The target is an alpha/beta hydrolase from Actinomycetes.

Target sequence: MSTILLAHGYAMAPDQHWYPWLGEELSTAGHTVVVPPLPDAAAPDPDAWHKVLLAAADAAPADTVLVGHSLGGVSLLRLLQEHDTERHGAYRGLVLVASMAGEVGYDQLAGFFHPAFDWARIRAAAGTVRALHAADDPVTGAATPQHIMDFATRLGAEVIVTPDGGHFPTVGESRTELRHALELVRSLAEGRSHASGAERGDTK

Starting nanobody, numbered sequentially along the chain: QVQLVESGGGLVQVGGSLRLSCVVSGSVSDRNSMGWYRQAPGKRREMVADIFNPGVAYYAGSVKGRFTISRDNAKKTSYLQMNNVKPEDTGVYYCRLFGKKEYWGQGTQVTVSS

All structures and effects described here are computational predictions, and none has been confirmed by experiment.

## Variant 1: F52L/P54N

The starting nanobody serves as the parent sequence until a variant improves on it. In its CDR2, F52 packs against target Y10 and Y106, while P54 grazes Y106. With F52L/P54N, predicted binding is much weaker, and no reliable complex emerges. Leucine may cover the tyrosines less well than an aromatic ring, although either mutation could be responsible.

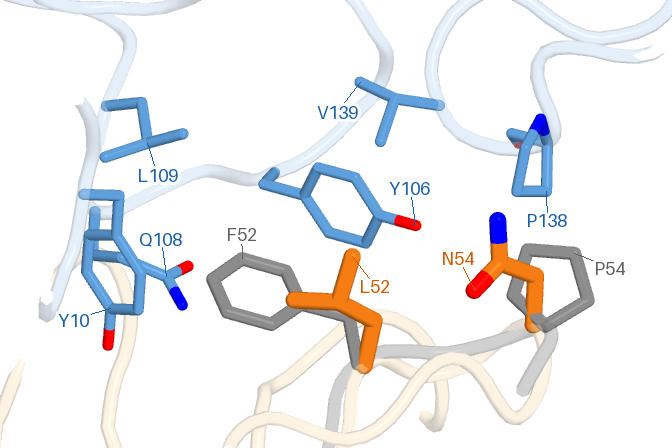
F52L/P54N near target Y10 and Y106, with old side chains in gray, new ones in orange and target residues in blue. Dashes in these pictures mark polar contacts in a single prediction; the text follows the consensus of the predictions, so the two can differ.

## Variant 2: N32L/F98L

N32 in CDR1 lightly contacts target Y106 and Q108. F98 in CDR3 rests against target A43 and Q108 and forms a backbone hydrogen bond to the latter. Replacing both with leucine greatly weakens predicted binding. The nanobody's placement is uncertain, and this pair alone cannot separate the two effects.

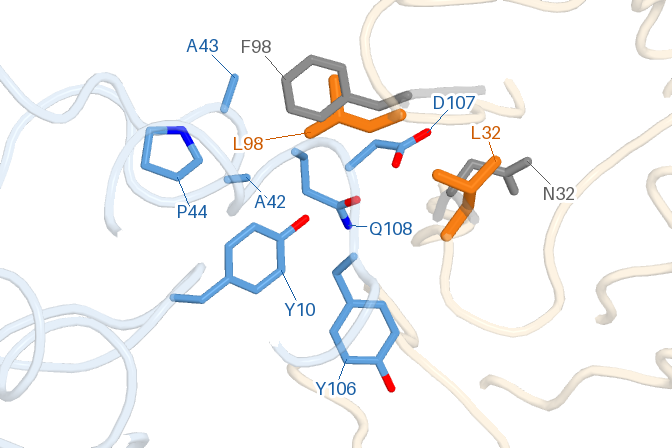
N32L/F98L beside target A43, Y106 and Q108.

## Variant 3: F98I

F98I alone replaces the ring that lies against target A43 and Q108. Predicted binding is far weaker, with no dependable binding mode. Isoleucine is still hydrophobic, but its branch next to the backbone may fit this site poorly.

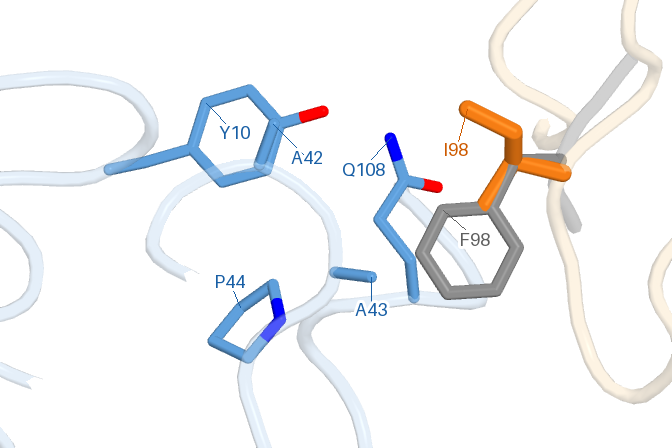
F98I with target A43 and Q108.

## Variant 4: N32L/F98M

This variant again changes N32, at the edge of target Y106 and Q108, and F98, against target A43 and Q108. The result is much weaker predicted binding and an unresolved interface. Since N32L is also present, methionine at position 98 cannot be judged separately.

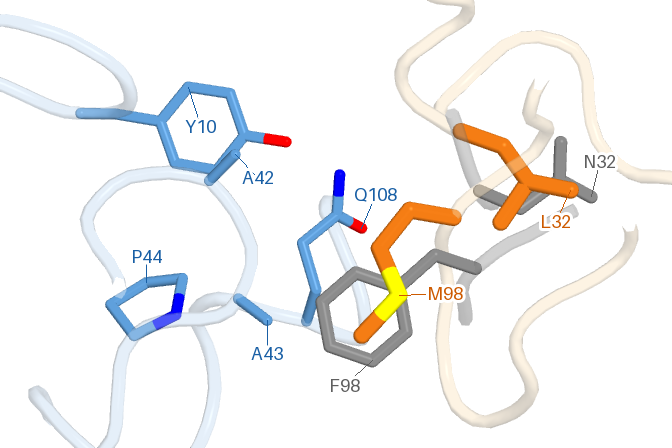
N32L/F98M near target A43 and Q108.

## Variant 5: F52Y/A57V

Both mutations enlarge CDR2 residues: F52, which contacts target Y10 and Y106, and A57, which brushes target V171. Predicted binding becomes far weaker, and the complex cannot be modelled with confidence. The added hydroxyl or the bulkier valine may crowd the interface.

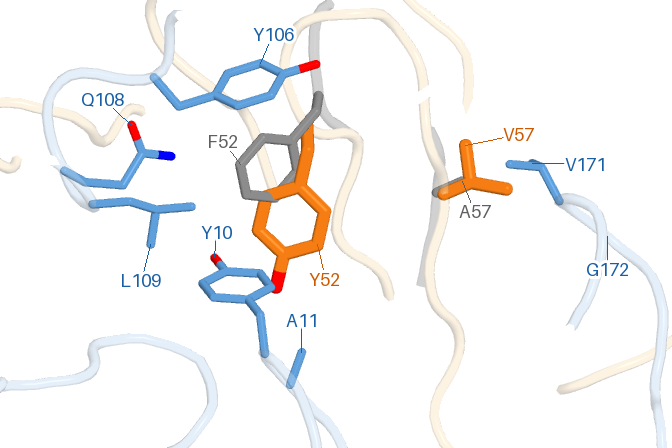
F52Y/A57V among target Y10, Y106 and V171.

## Variant 6: R31N

R31 in CDR1 lies along target G105 and D107, holding D107 through a salt bridge and a hydrogen bond between backbones. R31N leaves predicted binding much weaker and the orientation uncertain. Short, neutral asparagine cannot form the salt bridge, which suggests that arginine's charge and reach matter here.

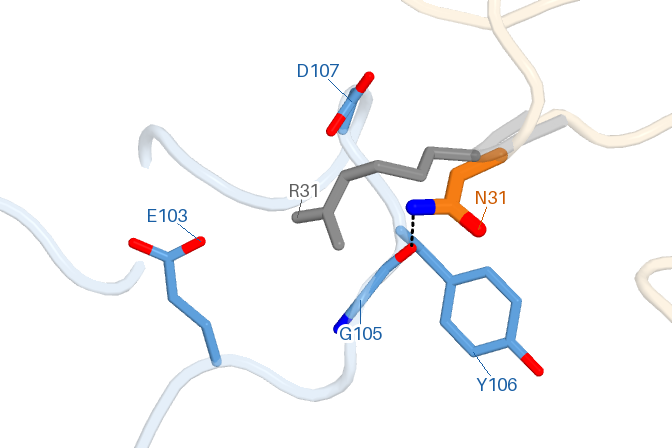
R31N beside target G105 and D107.

## Variant 7: Y58F

Y58 in CDR2 packs against target Y10, A11 and M12, and Y58F removes only its hydroxyl. Predicted binding is much weaker, without a credible arrangement of the two chains. The contacts do not explain this, as the hydroxyl has no evident hydrogen-bond partner on the target.

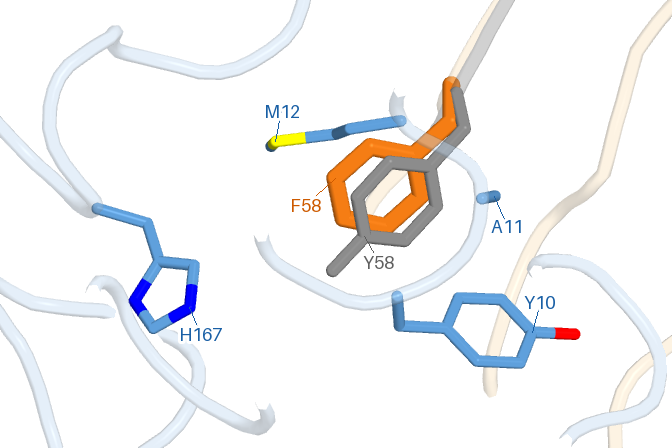
Y58F against target Y10, A11 and M12.

## Variant 8: R31H/F98I

These mutations replace R31, the salt-bridge partner of target D107, and F98, which contacts target A43 and Q108. Together they give far weaker predicted binding and no trustworthy complex. Histidine is shorter than arginine and mostly uncharged, but F98I already has this effect alone, so the contribution of R31H is unknown.

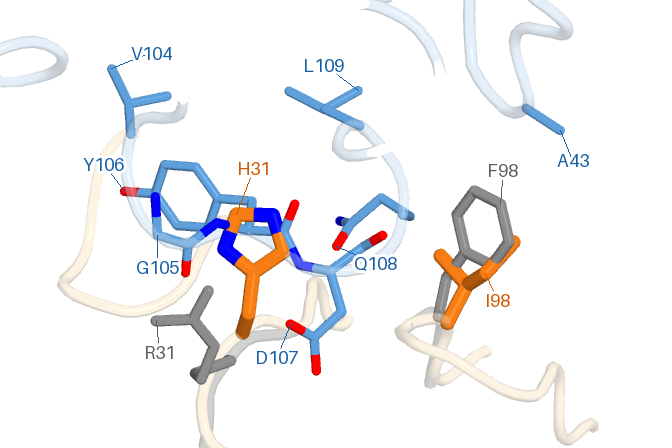
R31H/F98I near target A43, D107 and Q108.

## Variant 9: Y58F/F98L

Here Y58, on target Y10, A11 and M12, changes together with F98, on target A43 and Q108. Predicted binding is weaker. F58 keeps the tyrosine's packing partners, whereas L98 retains Q108 but loses A43 and the backbone hydrogen bond. The decline is milder than with Y58F alone, suggesting that leucine partly compensates.

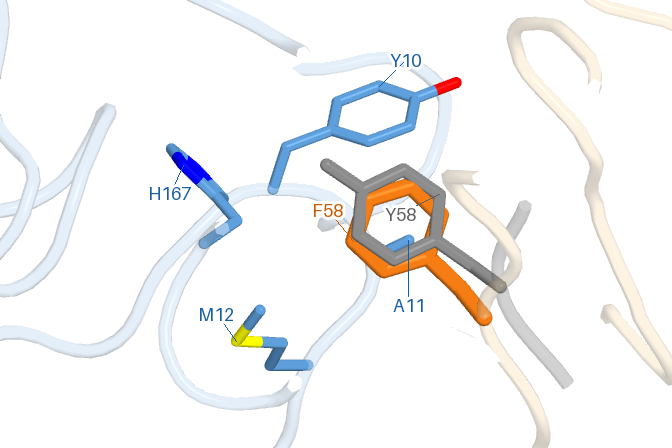
Y58F with target Y10, A11 and M12.

## Variant 10: R31K/N53S

R31 pairs with target D107, and N53 in CDR2 makes a backbone hydrogen bond to target Y106. R31K/N53S makes predicted binding much weaker, leaving the interface poorly defined. Lysine keeps the charge but lacks arginine's flat guanidinium group, and serine may alter the loop, so neither can be singled out.

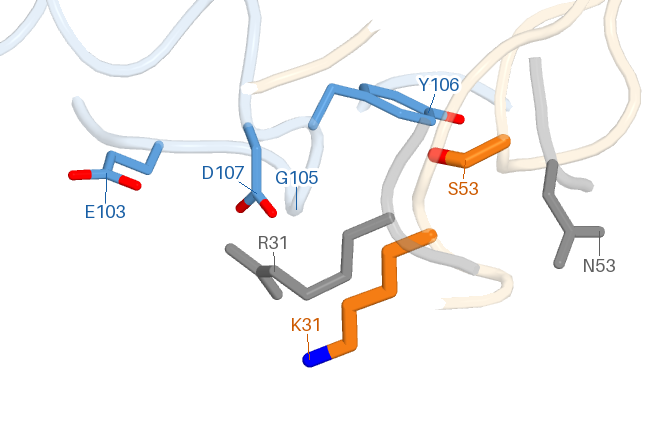
R31K/N53S near target Y106 and D107.

## Variant 11: F98L

F98, the contact with target A43 and Q108, now becomes leucine on its own. Predicted binding is stronger, and this variant becomes the parent sequence. L98 packs against both residues, though without the backbone hydrogen bond. Elsewhere, R31 gains a backbone hydrogen bond to target Q108, F52 reaches target V139, and N53 hydrogen-bonds to the backbone of target P138. The smaller side chain may let the other loops settle closer. The comparison also implicates N32L in the outcome of variant 2.

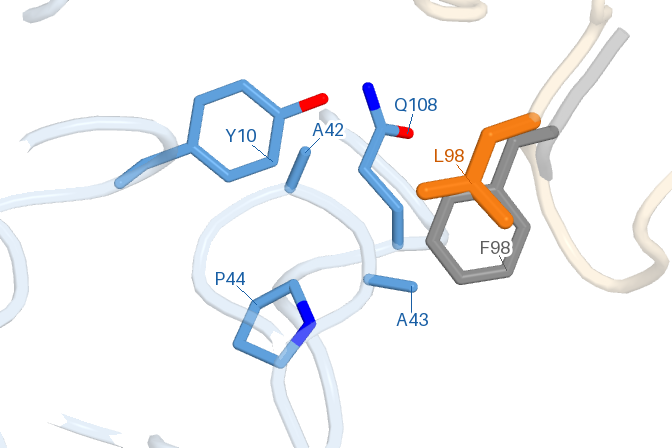
F98L beside target A43 and Q108.

## Variant 12: P54N

In the new parent sequence, P54 only skims target V171. P54N gives far weaker predicted binding. N54 hydrogen-bonds to target Y106 and the backbone of P138 and packs against P138. However, F52 loses target L109 and V139, and R31 loses its backbone bond to target Q108. The local gains appear to come at the expense of neighboring contacts.

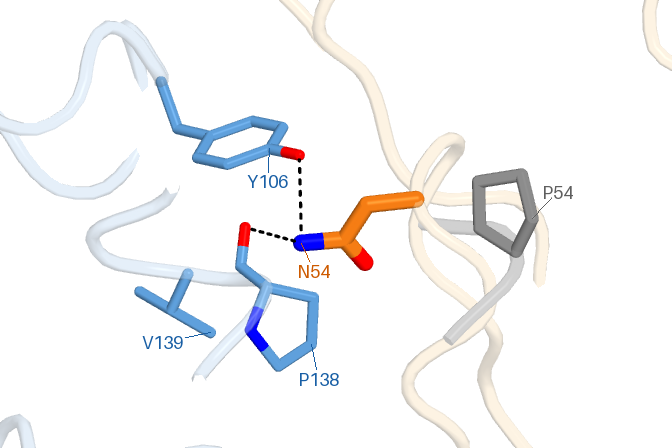
P54N with target Y106 and P138.

## Variant 13: N32S/P54N

Both residues are peripheral, with N32 grazing target Q108 and P54 grazing target V171. This combination strengthens predicted binding and is carried forward. S32 remains marginal, and N54 hydrogen-bonds to target Y106. R31 gives up contacts with target V104, Y106 and Q108, gaining a salt bridge to E103 along with packing and a backbone hydrogen bond to D107. Only N32S distinguishes this variant from the previous one, so the small serine may help by letting R31 reposition.

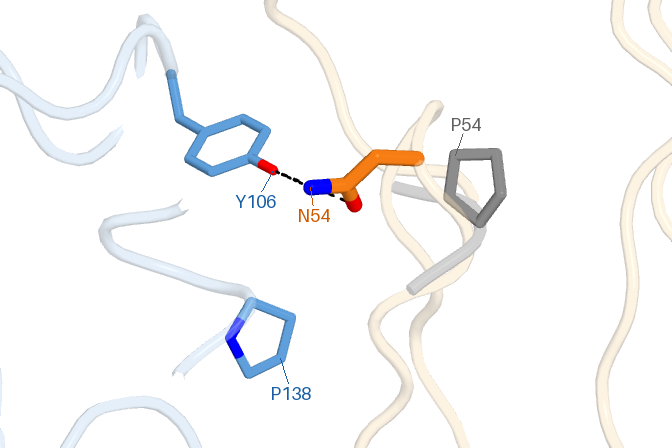
P54N near target Y106 and P138.

## Variant 14: Y58K

Y58K substitutes lysine for the ring lying on target Y10, A11 and M12. Predicted binding is much weaker, and no convincing complex forms in the model. A flexible, charged side chain is probably ill suited to this largely nonpolar patch.

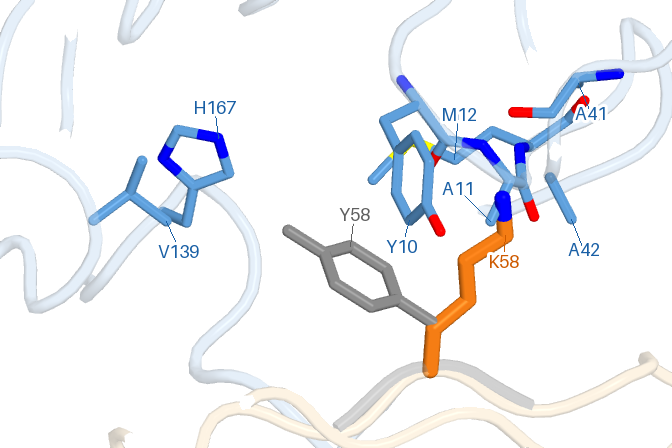
Y58K facing target Y10, A11 and M12.

## Variant 15: D50F/Y58Q

D50 in CDR2 hydrogen-bonds to target Y10, and Y58 covers target Y10, A11 and M12. Changing both leads to far weaker predicted binding and an indeterminate orientation. Phenylalanine cannot preserve the side-chain hydrogen bond and glutamine offers no ring, so either loss could undermine recognition of Y10.

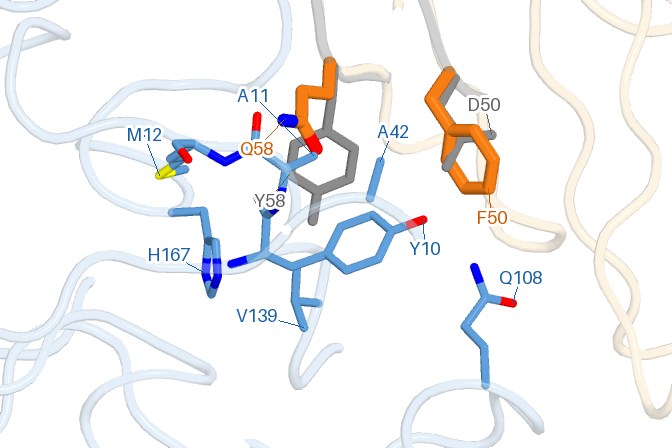
D50F/Y58Q around target Y10, A11 and M12.

## Variant 16: R31P/L98E

R31 now forms salt bridges with target E103 and D107, while L98 contacts target A43 and Q108. Under R31P/L98E, predicted binding is much weaker and the complex unreliable. Proline removes the charge and the backbone NH, and glutamate brings charge to a packing site. Both are plausible causes.

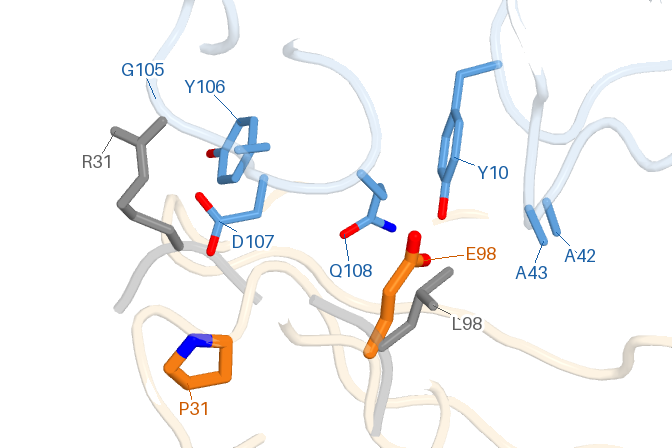
R31P/L98E near target A43, D107 and Q108.

## Variant 17: S32R/Y59K

S32 lies at the margin of target Q108, and Y59 in CDR2 makes slight contact with target Q16. Introducing two basic residues greatly weakens predicted binding, with no settled placement. Crowding by arginine would agree with the result for N32L, but Y59K may also contribute.

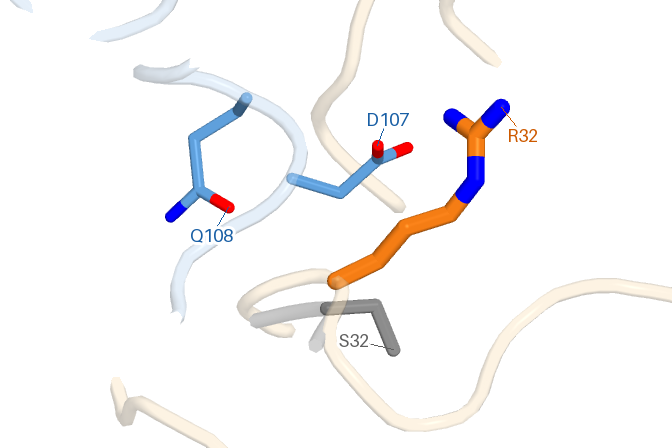
S32R beside target D107 and Q108.

## Variant 18: Y58F/E102M

Y58 rests on target Y10, A11 and M12, and E102 in CDR3 just reaches target A43. Predicted binding is stronger, and both mutations are retained. F58 and M102 keep the same contacts as their predecessors. D50 gains packing against target Y10, while F52 loses target Q108 and N54 loses its bond to target Y106. These shifts do not clearly explain the gain. Given the earlier results for Y58F, it may reflect E102M or the changed parent sequence.

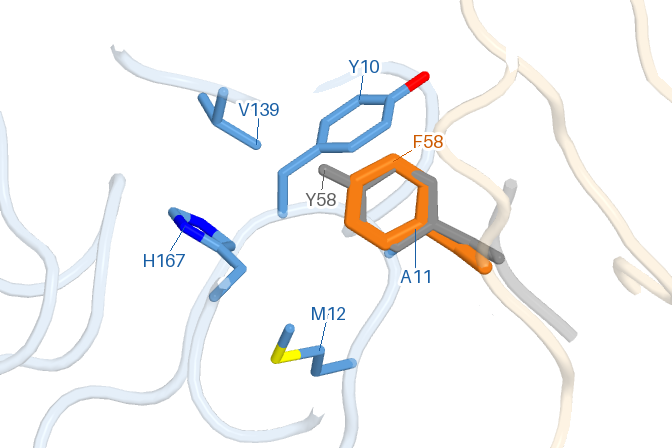
Y58F against target Y10, A11 and M12.

## What the predictions favor

The best design carries N32S/P54N/Y58F/F98L/E102M. It has a confidently modelled interface and much stronger predicted binding than the starting nanobody.

Final sequence: QVQLVESGGGLVQVGGSLRLSCVVSGSVSDRSSMGWYRQAPGKRREMVADIFNNGVAFYAGSVKGRFTISRDNAKKTSYLQMNNVKPEDTGVYYCRLLGKKMYWGQGTQVTVSS

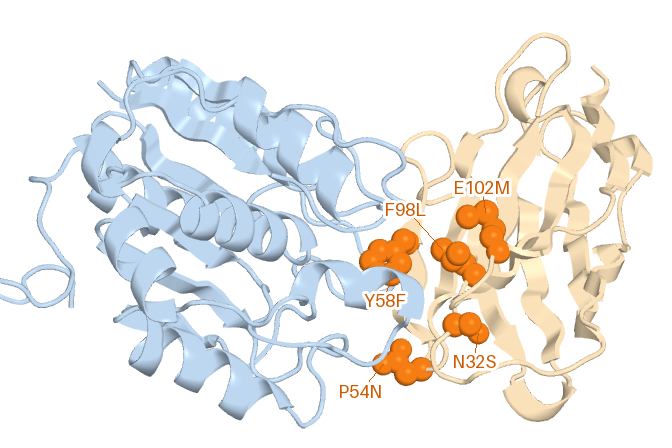
The final complex, with the target in pale blue, the nanobody in pale orange and the mutated side chains as orange spheres.

The predictions favor aromatic residues at nanobody positions 52 and 58, covering target Y10, Y106, A11 and M12, with D50 hydrogen-bonding to Y10. They favor arginine at position 31 for the acidic target residues E103 and D107, a small neighbor at 32, and leucine at 98 against target A43 and Q108. Around this core, nanobody S33 hydrogen-bonds to target Q108 and R96 to the backbone of target A42, while V56 packs against target P138, V139 and V171. These supporting positions are not varied.

The substitutions to avoid are those that remove R31, put isoleucine at 98 or lysine at 58, or add bulk at 32. P54N and Y58F each weaken predicted binding alone yet appear in the best design, so they are favored only in combination with its other mutations.